Substitutions in a minibinder against a prophage PssSM-02 protein

The target was a protein of prophage PssSM-02 from Gammaproteobacteria, possibly a single domain of it. Its modelled binding site spanned a helical region near the N-terminus, several strands and a stretch of loop and short helix near the C-terminus.

Target sequence: MKATNTAEFISELNAGVFANQIGHALSEVAAGVVDNKKVGTVTLTFTLKQIADSHQVTVNHKLAYKVPTKRGSRSEDTTLDTPMHVGSGGRLTLFPETPHADQMFSRDEGPIHAKS

Starting binder, a helical design of 93 residues: SLEEERRRFERQYELIRSAYREAQREVFEYVEELQERGEIKGVFLSDREYAILQELTQLARGYMNELLENGSLSEEDLEEFLRRIREIMRRLR

This is the structural model for those sequences.
Amino acid sequence: MKATNTAEFISELNAGVFANQIGHALSEVAAGVVDNKKVGTVTLTFTLKQIADSHQVTVNHKLAYKVPTKRGSRSEDTTLDTPMHVGSGGRLTLFPETPHADQMFSRDEGPIHAKS
Amino acid sequence: SLEEERRRFERQYELIRSAYREAQREVFEYVEELQERGEIKGVFLSDREYAILQELTQLARGYMNELLENGSLSEEDLEEFLRRIREIMRRLR
Repeated sequence: MKATNTAEFISELNAGVFANQIGHALSEVAAGVVDNKKVGTVTLTFTLKQIADSHQVTVNHKLAYKVPTKRGSRSEDTTLDTPMHVGSGGRLTLFPETPHADQMFSRDEGPIHAKS
Repeated sequence: SLEEERRRFERQYELIRSAYREAQREVFEYVEELQERGEIKGVFLSDREYAILQELTQLARGYMNELLENGSLSEEDLEEFLRRIREIMRRLR
């Protein structure tokens, strides 16, 4: 059983756009914090909902950040959905895991629809 | 043999996955070049880069689904996949 690979997971959301936005948000907030001696925040929220009765979930991913400014602060957020496969142990991946080649090339458990 | 079929499947899976990741990386490298030249500011992809990323994802998902359904892809299918990746990436620059 393997947990979700965090680096891969983040890089797969919205084809890598989410990861890119996080990096820029962190830098923008950090600059605002140093320039204005005020607190800033970056918040990531993931909400998962099963897609029908499948082994997939929709990962709603939200990036919200607050950049301090001289006059106060500026807040921005984005939210998008990325469908993800749920593998062994709850591991999230963009593409279906190879469900271990043993299962795939087993006489009894071939590709998902081989026996049905 | 099942071992040979398994190895072929694993090679093809990794080929699709790695081609997708390399193309994705190239898009963001290009975006970084634009930022360094001052041609864009902040965290912005144009509609074009965004569409390219979505097309790459659709393409890779489609071929991955075929691989999982059939256990393998033909040499012609793999060559077509790589050709379509190149076509999409040609629009980047």

Structures and outcomes alike came from computation, not from an assay. The binder met the target with its first two helices and the loop between them. Each round was compared with the parent sequence, meaning the best design up to that point, and substitutions were carried forward only where stated.

In round 1, p.Arg17Lys left computed binding about the same. On the binder's first helix, arginine had formed a salt bridge with target Glu8 and rested against target Phe95. Lysine kept the Phe95 contact but lost the bridge, which suggested that this charge pair contributed little.

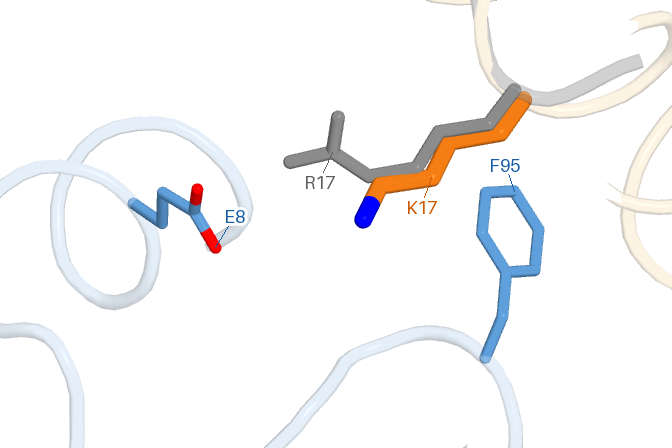
Binder p.Arg17Lys, with the old side chain in gray, the new one in orange and target Glu8 and Phe95 in blue. Each close-up shows one of several predicted models, with close polar atoms joined by dashes; the discussion ignores those that don't recur across predictions.

Round 2 made p.Gln24Tyr, which was predicted to weaken binding greatly. The glutamine, also on the first helix, had hydrogen-bonded to the backbone of target Ser11 and Ala15 while lying against Ala15. The variant could not be placed reliably on the target, perhaps because an aromatic ring was too bulky so close to the target's main chain.

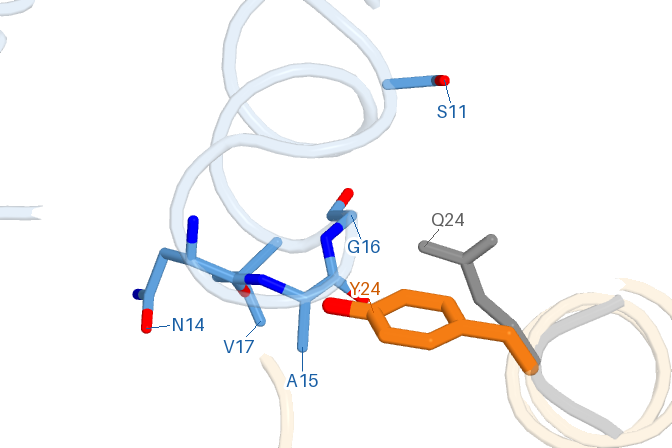
Binder p.Gln24Tyr, overlaid on the parent's pose, with target Ser11 and Asn14 to Val17.

Round 3 combined p.Leu2Ser and p.Gly71Leu, with little effect on predicted affinity. Serine at the start of the first helix gave up most of leucine's contact with target Phe105. The new leucine, in a binder loop, reached target Met104, Phe105 and Pro111, while binder Phe9 lost Met104. These gains and losses may have cancelled, or each may have mattered little.

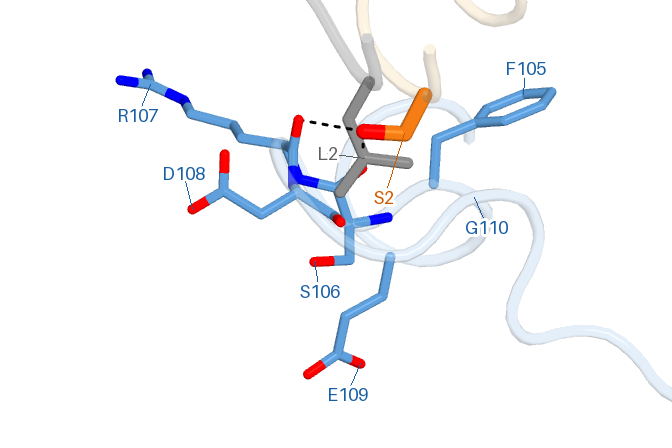
Binder p.Leu2Ser beside the target stretch from Phe105 to Gly110.

Computed binding went down with p.Gln54Leu in round 4. Glutamine on the second helix had made a hydrogen bond to target Asn14, which a leucine side chain cannot supply. That loss was a plausible cause, although the variant's placement was too uncertain to confirm it.

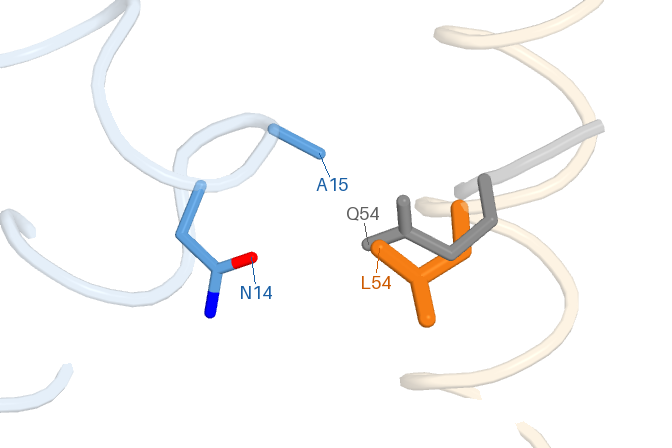
Binder p.Gln54Leu with target Asn14 and Ala15.

In round 5, p.Arg21Lys made no appreciable difference to predicted binding. Arginine on the first helix had offered a hydrogen bond to target Ser11 and a salt bridge to target Glu12. Lysine preserved the bridge, so the bond to Ser11 appeared dispensable.

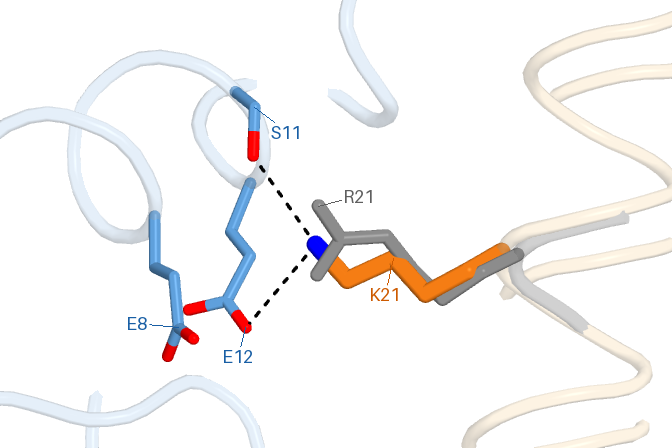
Binder p.Arg21Lys with target Glu8, Ser11 and Glu12.

Round 6 introduced p.Glu69Phe, and predicted affinity stayed level. Glutamate late in the second helix had only grazed target Pro111, and phenylalanine found no consistent partner. Nearby, binder Arg6 lost its salt bridge with target Asp102, and binder Phe9 exchanged target Phe105 for Pro99. A larger nonpolar side chain apparently offered nothing without a surface to cover.

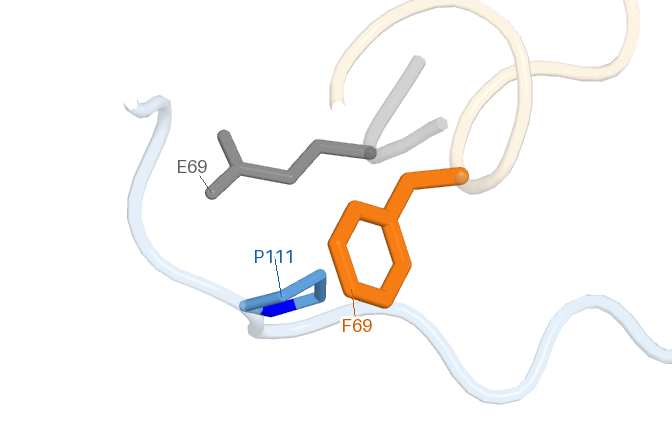
Binder p.Glu69Phe with target Pro111.

The round 7 pair, p.Phe9Thr and p.Arg21Tyr, was predicted to impair binding. These first-helix substitutions removed both a ring that had lain against target Met104 and Phe105 and the positive charge paired with target Glu12. No dependable model of the complex emerged, and this round could not separate the two effects.

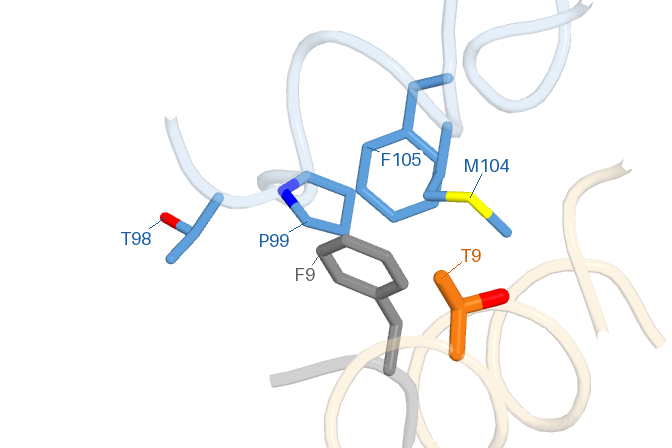
Binder p.Phe9Thr with target Thr98, Pro99, Met104 and Phe105.

With p.Met64Leu in round 8, predicted affinity was much lower. Methionine on the second helix had pressed against target Phe95, and the variant had no well-defined position on the target. Since both side chains are hydrophobic, shape was the likelier issue: flexible, unbranched methionine may fit against the ring in a way that branched leucine cannot.

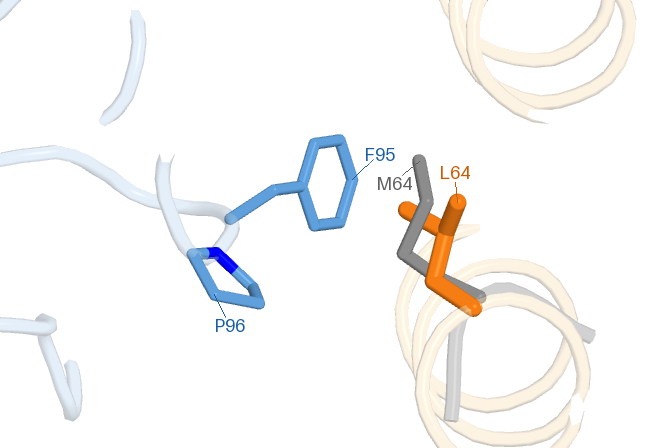
Binder p.Met64Leu with target Phe95 and Pro96.

Round 9 paired p.Glu5Ser with p.Gln24Glu, and computed binding hardly moved. Serine on the first helix still touched target Phe105. Glutamate stayed against target Ala15 but lost glutamine's hydrogen bonds to the backbone, while binder Val31 and Gln35 gained contacts with target Asn20 and His24, respectively. Taken with the tyrosine result, this suggested that fit mattered more at binder position 24 than those bonds did.

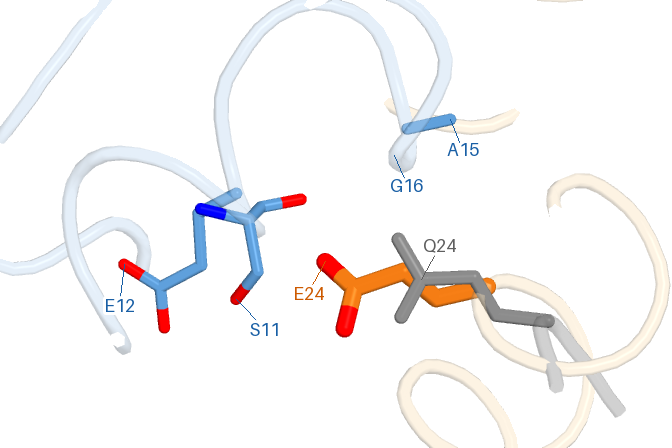
Binder p.Gln24Glu with target Ser11, Glu12, Ala15 and Gly16.

In round 10, p.Phe9Asp was predicted to leave binding essentially unchanged. Aspartate met target His100 in place of Met104 and Phe105, and binder Leu2 and Glu5 also let go of Phe105. This patch therefore seemed to contribute little. That made p.Arg21Tyr the more likely cause of the decline in round 7, although it was never tested alone.

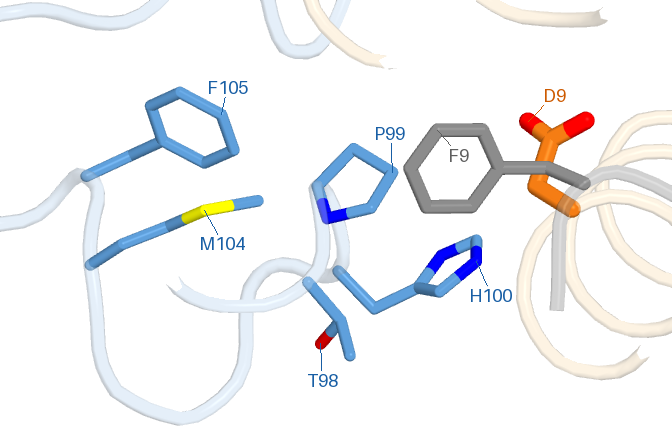
Binder p.Phe9Asp with target residues including His100, Met104 and Phe105.

Predicted affinity was lower after p.Tyr50Leu in round 11. Tyrosine early in the second helix had hydrogen-bonded to target Asn14 and leaned on target Val17. The variant gave no trustworthy binding geometry, possibly because leucine has neither the hydroxyl nor the reach of tyrosine.

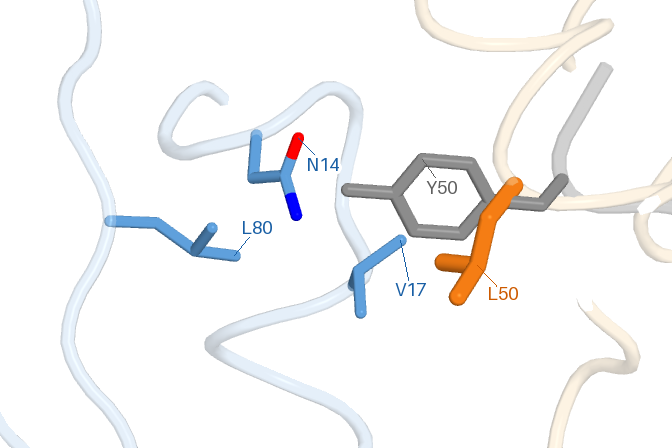
Binder p.Tyr50Leu with target Asn14, Val17 and Leu80.

Round 12 brought p.Val43Ser and p.Ala60Ile together, leaving computed binding much as before. Valine in the connecting loop had touched target Gln21 and His24; serine touched Asn20 and Gln21 and bonded to the latter through its backbone. Isoleucine on the second helix met target Phe95, as alanine had. The binder shifted, gaining contacts with target Tyr65 and Pro83 but losing hydrogen bonds to Ser11 and Ala15, in what looked like an even trade.

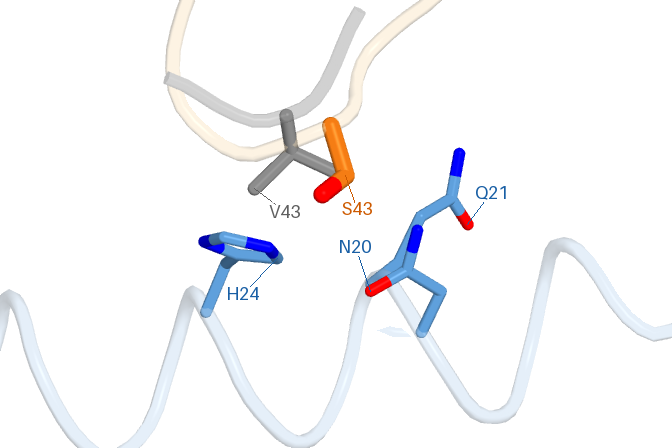
Binder p.Val43Ser with target Asn20, Gln21 and His24.

In round 13, p.Tyr20Phe sent computed binding sharply down. Tyrosine on the first helix had sat against target Leu94 and Phe95, and without its hydroxyl the binder could not be positioned with confidence. The contacts did not explain this, since the ring remained and no hydrogen bond from the hydroxyl to the target had been seen.

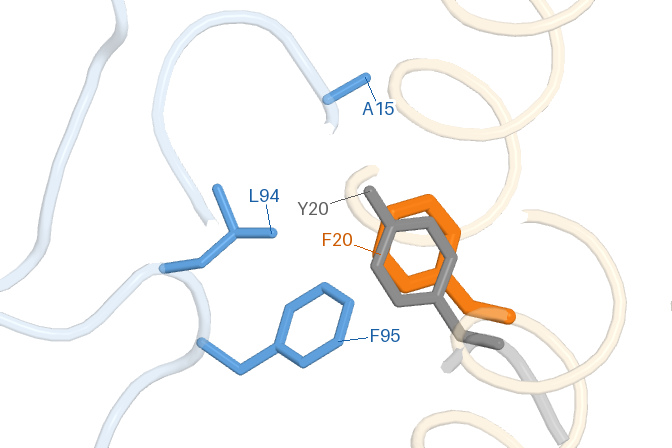
Binder p.Tyr20Phe with target Ala15, Leu94 and Phe95.

Round 14 made p.Arg61Val, which was predicted to strengthen binding greatly. Arginine on the second helix had hydrogen-bonded to the backbone of target Pro83 and lain along target Phe95. Valine instead nestled against target Pro83 and Leu94, a nonpolar surface that probably suited a compact hydrophobic group better than a long charged one. Farther away, binder Gln35 gained contacts with target Asn20 and His24, while hydrogen bonds to target Ser11 and Ala15 were lost, so a broader resettling may have contributed. This variant became the parent sequence.

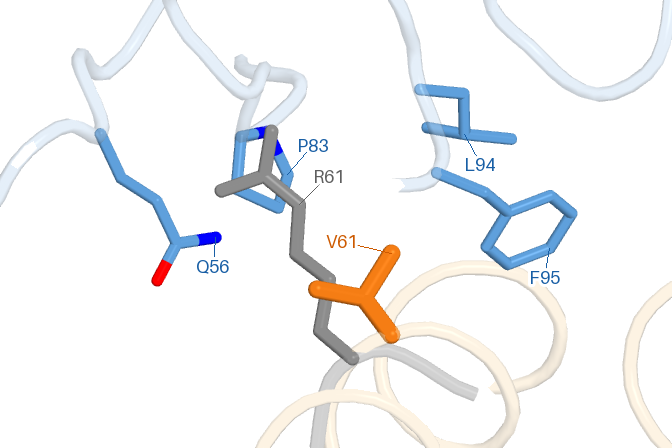
Binder p.Arg61Val, with the earlier binder overlaid on the new pose, beside target Gln56, Pro83, Leu94 and Phe95.

Computed binding went up with p.Phe28Leu in round 15. In the new parent sequence, this first-helix phenylalanine only brushed target Asn20, whereas leucine settled against target Gly16 and Val17. The smaller side chain may have fitted better over the main chain that glycine leaves exposed. Binder Tyr50 also gained contact with target Asn14, and binder Leu45 lost Val17. The substitution was carried forward alongside Val61.

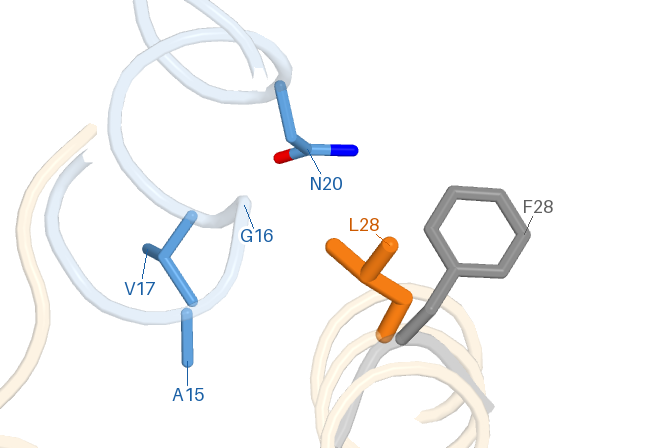
Binder p.Phe28Leu with target Ala15, Gly16, Val17 and Asn20.

In round 16, p.Arg6Glu left predicted affinity about where it was. Arginine early in the first helix had formed a salt bridge with target Asp102 and touched Ala101 and Phe105, while glutamate merely skimmed target His100. Tolerance of a charge reversal again suggested that this end of the interface bore little load.

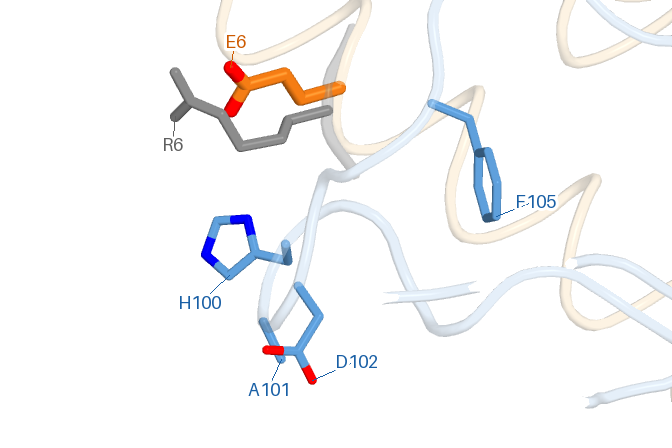
Binder p.Arg6Glu with target His100, Ala101, Asp102 and Phe105.

The round 17 pair, p.Leu53Ile and p.Thr57Ile, was predicted to improve binding. On the second helix, Ile53 kept leucine's contact with target Asn14 but not with Val17. Threonine had scarcely reached the target, whereas Ile57 fitted against target Asn14, Ala15 and Pro83. Binder Gln24 and Gln54 also regained hydrogen bonds to the target's Ala15 backbone and Asn14, respectively. Better filling of a largely nonpolar gap was a reasonable explanation, but neither substitution was tested alone. Both entered the parent sequence.

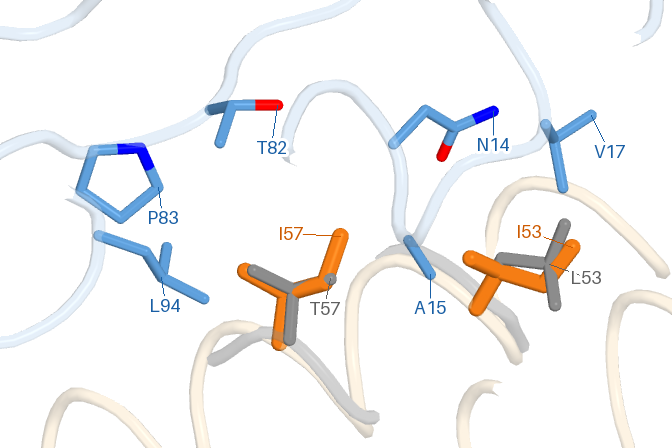
Binder p.Leu53Ile and p.Thr57Ile with target Asn14, Ala15, Val17, Thr82, Pro83 and Leu94.

Round 18 introduced p.Glu69Asp, with no notable change in computed binding. Glutamate had lain at the fringe of target Pro111 and His113, and the shorter aspartate made no lasting contact. As with phenylalanine earlier, the position seemed too peripheral to matter.

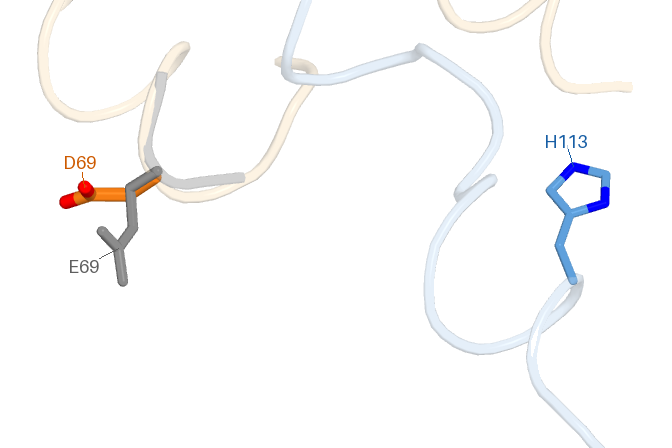
Binder p.Glu69Asp with target His113.

In round 19, p.Tyr50Phe was predicted to weaken binding. By then the tyrosine hydrogen-bonded to target Gln21 and rested on target Leu80, and phenylalanine kept only the Leu80 contact. In the binder's loop, Val43 lost its backbone hydrogen bond to target Glu76, and Phe44 lost target Leu63. Together with the leucine result, this suggested that the hydroxyl mattered, perhaps also by steadying the neighbouring loop.

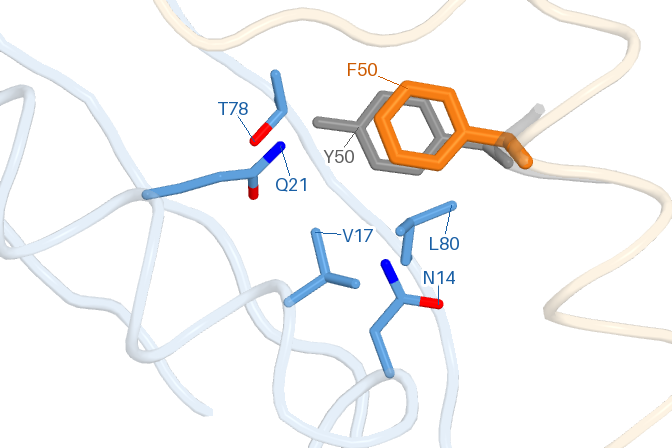
Binder p.Tyr50Phe with target Asn14, Val17, Gln21, Thr78 and Leu80.

The best design overall was the one from round 17, carrying p.Phe28Leu, p.Leu53Ile, p.Thr57Ile and p.Arg61Val. Its predicted affinity was far higher than that of the starting binder, and its interface was modelled with confidence.

Final binder sequence: SLEEERRRFERQYELIRSAYREAQREVLEYVEELQERGEIKGVFLSDREYAIIQELIQLAVGYMNELLENGSLSEEDLEEFLRRIREIMRRLR

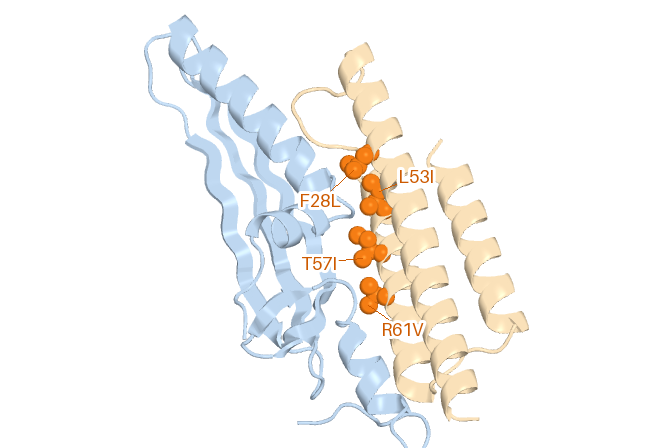
The whole final complex, with the target in pale blue, the binder in pale orange and side chains that differ from the start as orange spheres.

Overall, the predictions favored well-fitted aliphatic side chains over the target's Ala15 to Val17 segment, Pro83 and Leu94. On the binder, that meant valine rather than arginine at 61, leucine at 28, and isoleucines at 53 and 57 taken together. They also favored keeping binder Tyr20 and Met64 against target Phe95, with polar groups at binder Tyr50 and Gln54 to bond with target Gln21 and Asn14. Binder position 24 suited a side chain of glutamine's size, and position 21 accepted either arginine or lysine opposite target Glu12.

The changes to avoid, by these predictions, were tyrosine at binder position 24, leucine at 50, 54 or 64, and removal of the hydroxyl from Tyr20 or Tyr50, however conservative that looked. Substitutions near the binder's N-terminus and at its positions 69 and 71, facing the target's C-terminal stretch, brought no predicted gain.